# Side-chain swaps in a minibinder for a Burkholderiales universal stress protein

The binder covers a largely hydrophobic surface of a Burkholderiales universal stress protein, formed by a strand near the end of the chain and the helices and loops around it. All structures here are modelled, and every effect on binding is a computed estimate that no experiment has checked.

Target sequence: MYQRILVPVDGSQPANKALAAALQMAKDFNGRVRLIHVVDELAGLSGYDLYGGYPGDLLELIRENGHKILDDAMATAQAAGVEADKVLSDNFGERLGEAVVDAAKRWNADLIVIGTHGRRGIGRVLLGSGAEQIIRLAPVPVLVVRSPESGKAAKAGT

Starting binder, 63 residues: QLIPIIIAKNKEGLKMAFKVVLWMYRRLFANDDYDDDDDDDAAAIFKELVRSFLRSAARVLSQ

In the starting model, binder I3, I5 and I7 pair with the target strand through backbone hydrogen bonds to R146, V144 and V142. The binder's first helix sets M16, V20 and W23 against a neighbouring patch that includes target M25, F29 and L111. Each round applies its swaps to the current lead, the best binder so far.

## Round 1: I6->Q

With I6->Q, predicted binding is reduced. Binder I6 sits in the strand and rests against target P141 and L143, whereas the glutamine variant cannot be placed reliably. A polar amide probably suits these nonpolar neighbours poorly. The starting design remains the current lead.

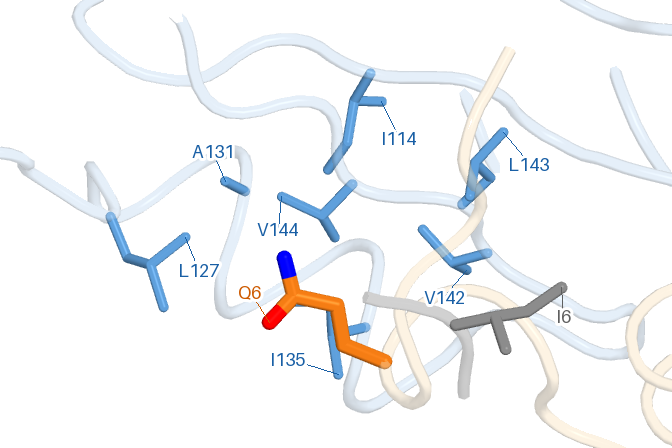
I6->Q laid onto the earlier pose near target I135, V142 and L143, with the old side chain gray, the new one orange and target residues blue. The close-ups each come from a single predicted structure, whose polar contacts are dashed; the text goes by what most predictions agree on, which may be fewer bonds.

## Round 2: V20->M

V20->M scores below the current lead. The valine, on the first helix, nestles among target M25, L111 and L143. Methionine is also hydrophobic but may be too long for that space, though the variant has no dependable pose to confirm this. Valine stays.

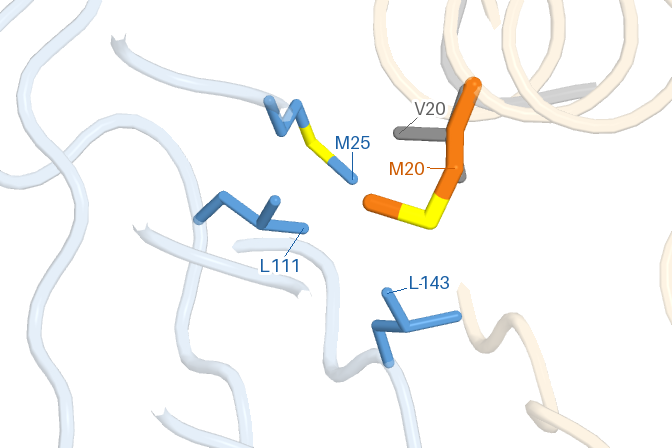
V20->M overlaid on the earlier pose, with target M25, L111 and L143.

## Round 3: K9->I/M16->Y

K9->I/M16->Y is expected to be a much weaker binder and is dropped. Binder K9, in a loop, hydrogen-bonds to the backbone of target I135 and R136, while helical M16 touches target Q3, F29, L111 and P141. The variant's placement is uncertain. Isoleucine has no side-chain donor, and tyrosine is bulkier and stiffer than methionine, so either swap could be responsible.

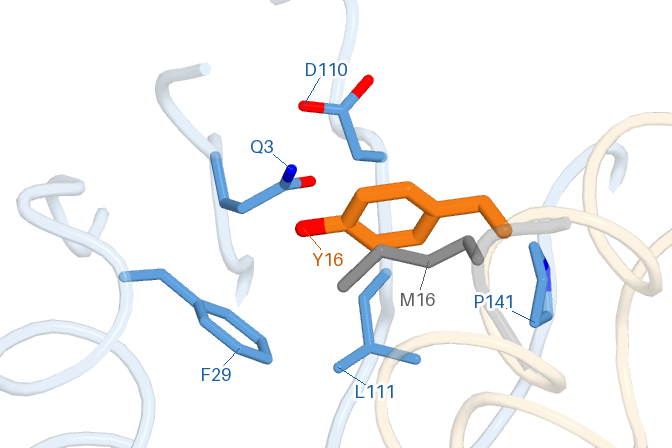
M16->Y superimposed on the earlier pose, among target Q3, F29, L111 and P141.

## Round 4: L49->Y

L49->Y is predicted to be deleterious and is not kept. This leucine on the binder's second helix only grazes target L143, and the variant yields no trustworthy pose. So slight a contact explains little; the larger ring might disturb the binder's own packing.

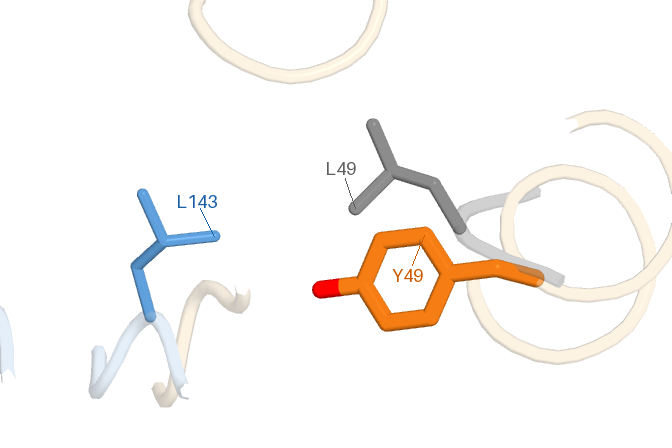
L49->Y laid onto the earlier pose beside target L143.

## Round 5: D37->K

Predicted binding is improved by D37->K. Neither residue makes a lasting target contact from this loop, so the interface does not explain the gain. The position lies in a run of binder aspartates, where a positive charge may ease repulsion. This variant becomes the current lead.

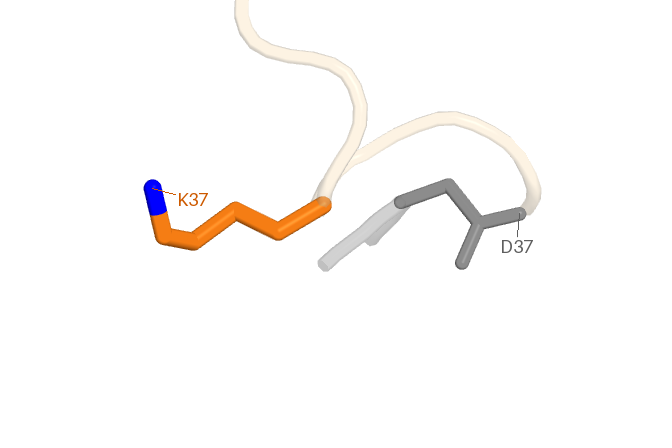
D37->K with the old binder laid onto the new pose and no target residue near enough to draw.

## Round 6: I5->T/A8->G

I5->T/A8->G scores far below the current lead. Binder I5 both pairs with and leans on target V144, and A8, just past the strand, touches target P141. The variant has no reliable pose. Both swaps remove nonpolar surface, and glycine may also loosen the backbone, but their effects cannot be separated. Neither is kept.

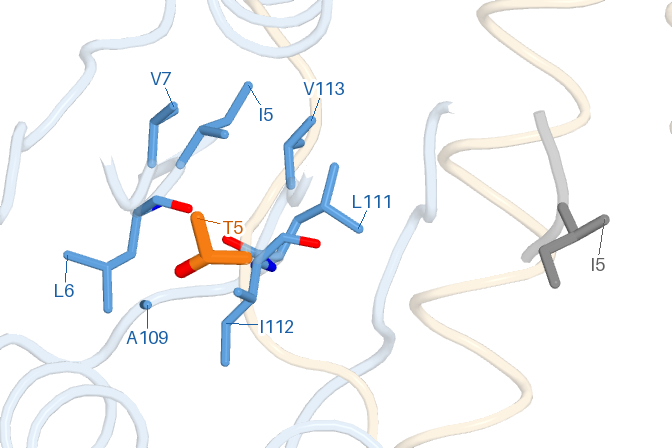
I5->T overlaid on the earlier pose, with target residues including L111, I112 and V113.

## Round 7: A8->E/W23->Y

A8->E/W23->Y is predicted to be strongly deleterious and is discarded. Binder W23 spreads over target Q24, M25, D28 and F29 and hydrogen-bonds to D28, while binder A8 meets target P141. How the variant sits is unclear. Tyrosine may cover the target helix less well, glutamate may be unwelcome beside the proline, or both.

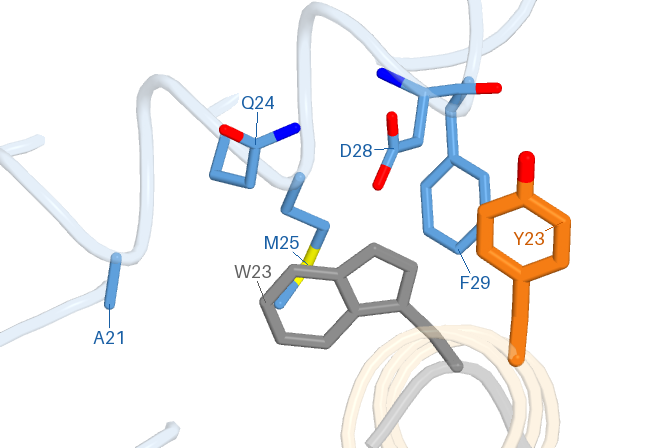
W23->Y set onto the earlier pose, facing target Q24, M25, D28 and F29.

## Round 8: I5->V/M16->L

For I5->V/M16->L, predicted binding is greatly reduced. Binder I5 contacts target V144, and binder M16 reaches the patch around target F29, L111 and P141; the variant finds no convincing arrangement. Both swaps preserve hydrophobicity, which suggests that length or shape matters at one or both positions. The current lead stands.

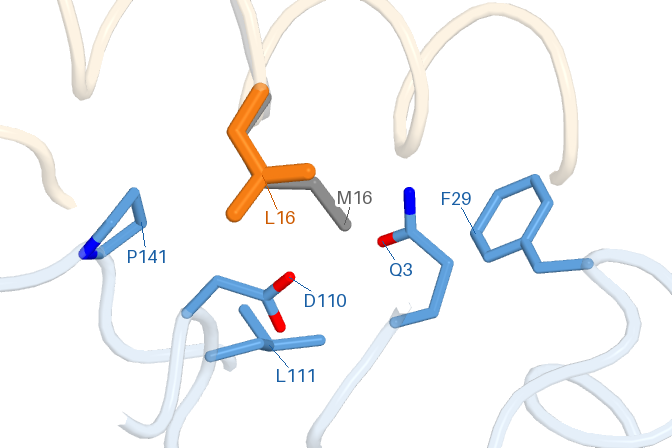
M16->L with target Q3, F29, D110, L111 and P141.

## Round 9: R27->E

R27->E is predicted to be neutral. The arginine on the first helix forms a salt bridge with target D28, and glutamate puts a like charge there instead. Since the reversal makes so little difference, the bridge probably contributes little, perhaps because water screens it. R27 is retained.

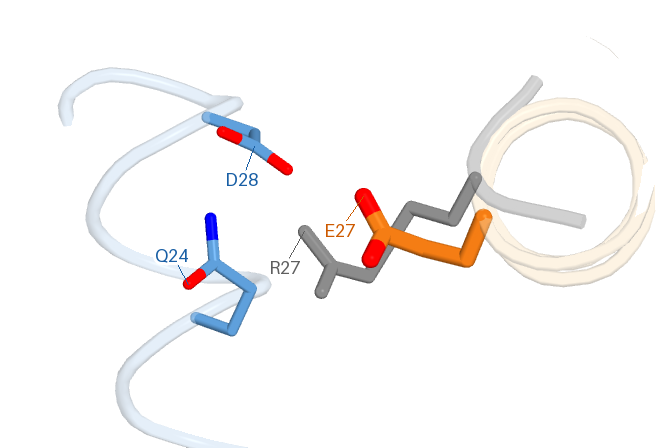
R27->E beside target Q24 and D28.

## Round 10: I6->K

The I6->K variant is expected to be a far weaker binder. In the current lead, I6 lies against target L143; with lysine, the binder has no well-defined placement. Burying a charge is costly, and together with the glutamine result this suggests a need for a nonpolar side chain. Isoleucine stays.

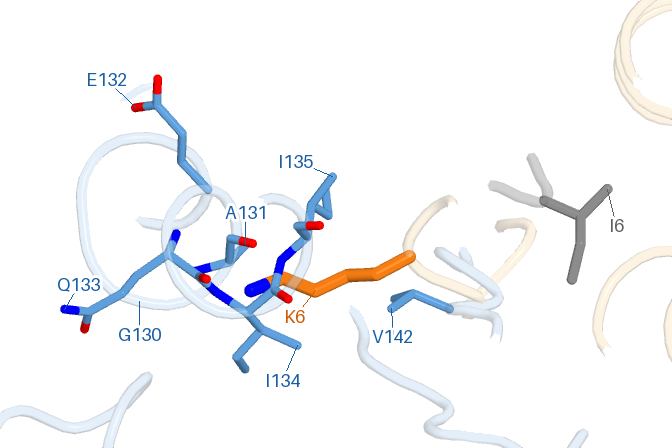
I6->K laid onto the earlier pose, with target residues including E132, I135 and V142.

## Round 11: I5->Y

I5->Y scores above the current lead. Tyrosine keeps the backbone hydrogen bond and packing with target V144 and also reaches target R146. Elsewhere, binder M16 gains contact with target D110. An aromatic ring can lie favourably along an arginine, which may account for the gain. Y5 is carried forward with K37.

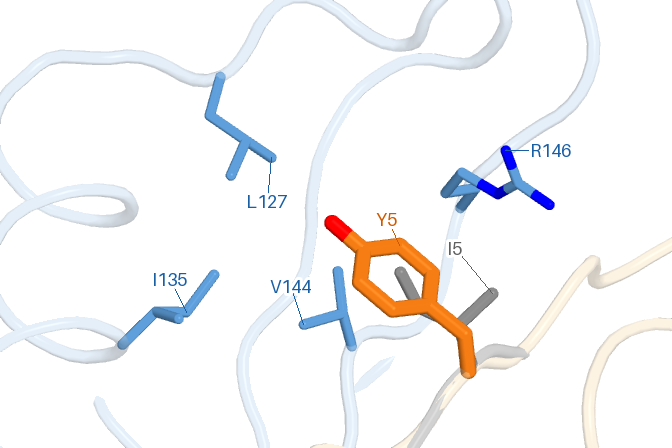
I5->Y with target L127, I135, V144 and R146.

## Round 12: L2->Q

Predicted binding is sharply reduced by L2->Q. The leucine, just ahead of the binder's strand, touches target K17 and V145, while glutamine keeps only V145. Leucine plausibly bridges the valine and the lysine's hydrocarbon stem in a way that an amide cannot. The swap is dropped.

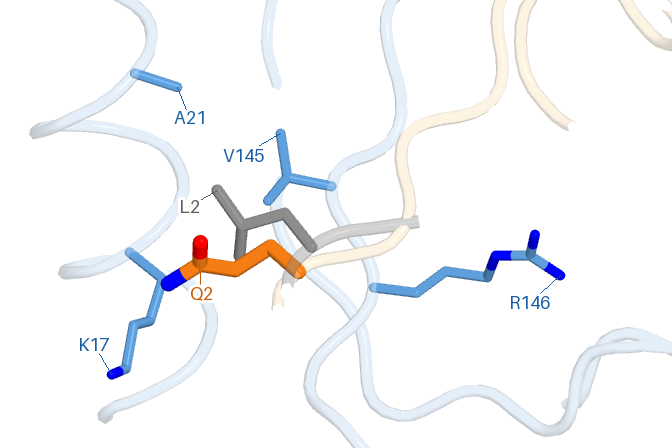
L2->Q near target K17, A21, V145 and R146.

## Round 13: I7->V

I7->V is predicted to be deleterious. Like isoleucine, valine touches target I135 and hydrogen-bonds to the backbone of target V142. Binder K9 even gains packing with target R136, and binder R27 a salt bridge with target D28. These contacts do not explain the loss, although the shorter side chain may fit less snugly. I7 remains.

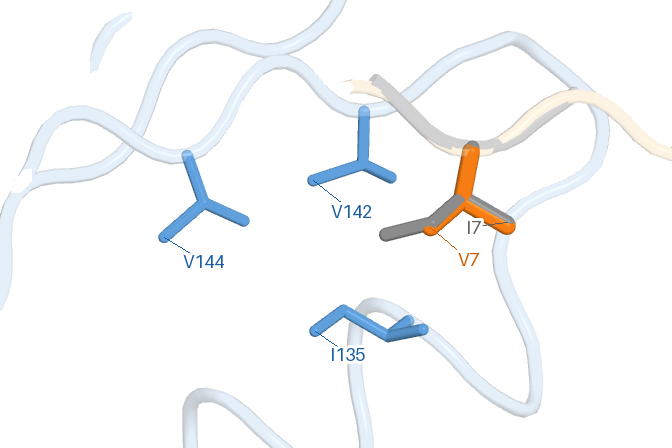
I7->V with target I135, V142 and V144.

## Round 14: A8->I

A8->I scores below the current lead and is set aside. Alanine rests on target P141, but isoleucine finds no steady partner, and binder M16 loses that proline too. Binder K9 gains contacts with target A138 and V140, and binder N10 a hydrogen bond to the backbone of target P139. The added bulk seems to shift the loop without adequate compensation.

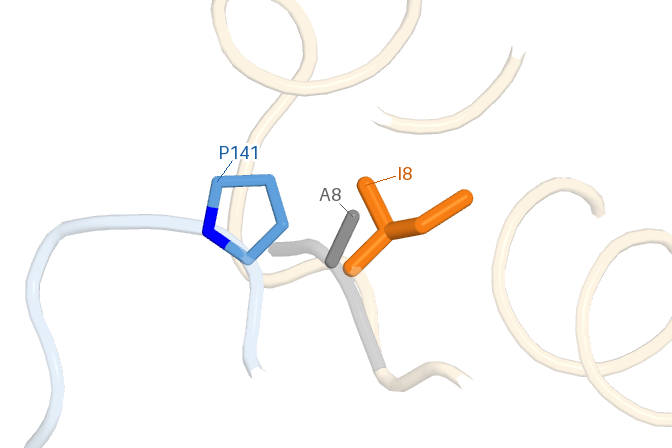
A8->I next to target P141.

## Round 15: Q1->F

Q1->F is expected to give a much weaker binder. The terminal glutamine only brushes target R146, S147 and P148, and the variant cannot be positioned with confidence. Such light contacts leave the size of the drop unexplained. Q1 is kept.

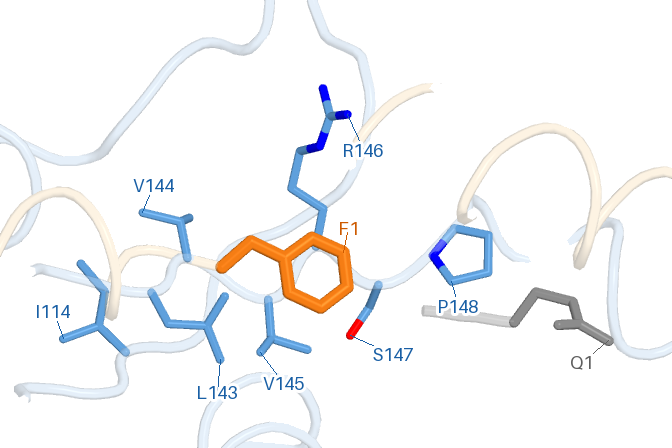
Q1->F overlaid on the earlier pose, with target residues including R146, S147 and P148.

## Round 16: I6->W

I6->W scores far below the current lead. Isoleucine fits against target P141 and L143, while the tryptophan variant lacks a credible pose. Hydrophobic character alone appears insufficient here, and the large ring may simply have no room. I6 stays in place.

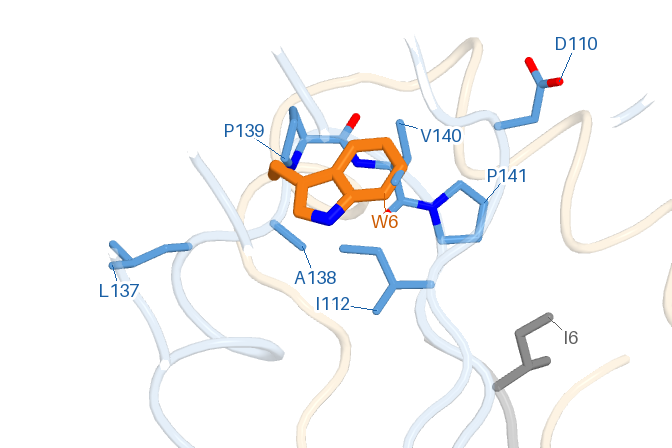
I6->W superimposed on the earlier pose, near target D110, P139, V140 and P141.

## Round 17: I7->T

With I7->T, predicted binding is greatly reduced. Threonine preserves the backbone bond to target V142 but gives up the packing on target I135, and binder A8 loses target P141. Threonine is close to valine in shape yet fares worse, which points to its polar hydroxyl as the problem. The swap is not adopted.

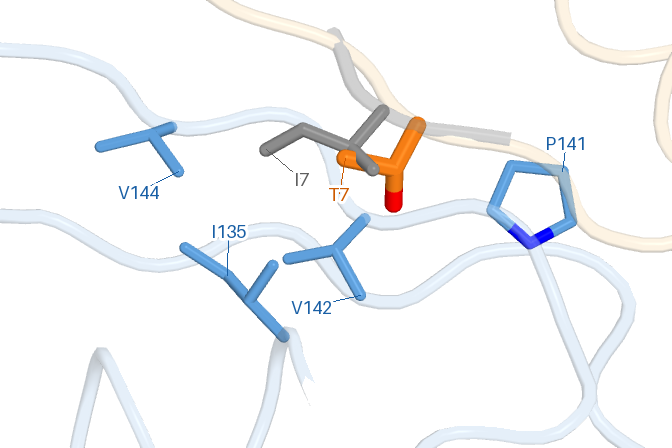
I7->T with target I135, P141, V142 and V144.

## Round 18: I3->H/I7->T

I3->H/I7->T is predicted to be strongly deleterious, and the current lead holds. Binder I3 hydrogen-bonds to and lies along target R146, and binder I7 engages target I135 and V142. The variant's pose is unresolved. Because I7->T alone causes a large drop, the histidine's effect cannot be judged.

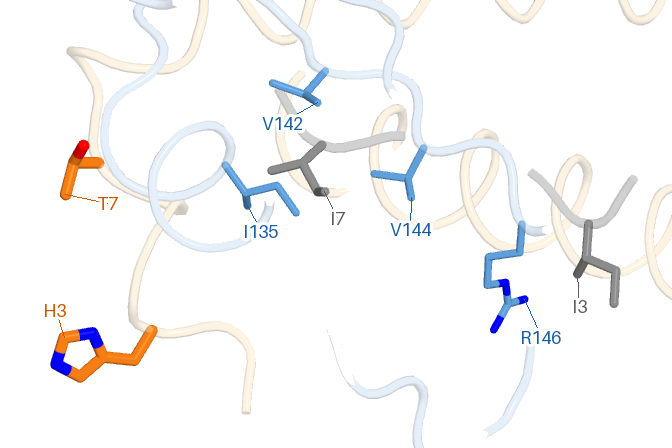
I3->H/I7->T laid onto the earlier pose, with target I135, V142, V144 and R146.

## Round 19: I3->R/P4->F

I3->R/P4->F is expected to be a much stronger binder, and both swaps are kept. Arginine maintains the backbone pairing and packing with target R146, although it loses an additional hydrogen bond and brings like charges together. Binder P4 only skims target L143, V144 and V145, whereas phenylalanine settles onto L143 and V145. Added hydrophobic contact and removal of a strand proline are plausible causes, but neither swap is tested alone.

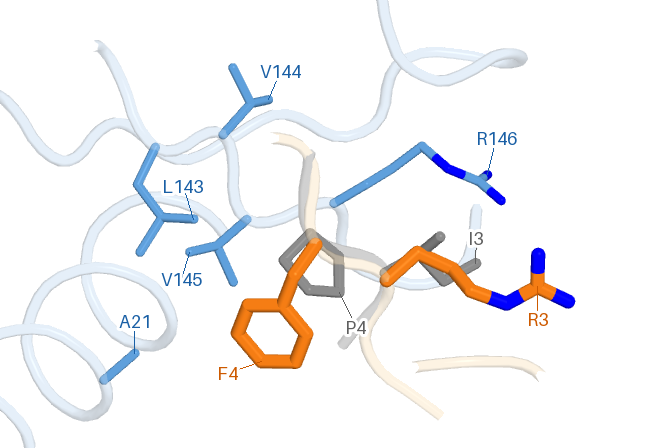
I3->R/P4->F with target A21, L143, V144, V145 and R146.

## The final design: I3->R/P4->F/I5->Y/D37->K

The best design overall comes from round 19. It scores far above the start and has a confidently predicted interface.

Final sequence: QLRFYIIAKNKEGLKMAFKVVLWMYRRLFANDDYDDKDDDDAAAIFKELVRSFLRSAARVLSQ

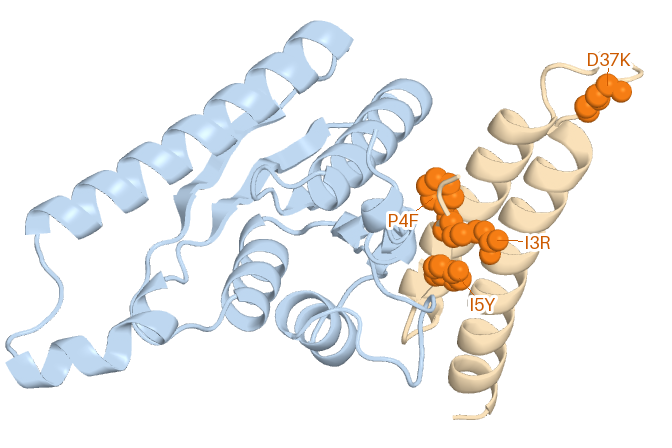
The whole final complex, with the target pale blue, the binder pale orange and side chains that differ from the start as orange spheres.

## What this target wants from a binder

The predictions favor a strand whose positions 3, 5 and 7 pair with the backbone of target R146, V144 and V142, supported by well-fitted, mostly nonpolar side chains. They prefer leucine at binder position 2 against target K17 and V145, tyrosine at 5 against target V144 and R146, and isoleucines at 6 and 7 against target L143 and I135. Binder R3 and F4 are favored as a pair, with the ring covering target L143 and V145. A small alanine at 8 suits target P141.

Beyond the strand, binder K9 hydrogen-bonds to the target backbone, and binder M16, V20 and W23 cover the patch around target M25, F29 and L111. Of these four, only V20 is tested alone, and valine is preferred to methionine. Away from the interface, lysine is favored over aspartate at binder position 37, while the charge at 27 seems to matter little.

The predictions argue against polar side chains at binder positions 2, 6 and 7, a shorter one at 7, and added bulk at 1, 6, 8, 20 and 49.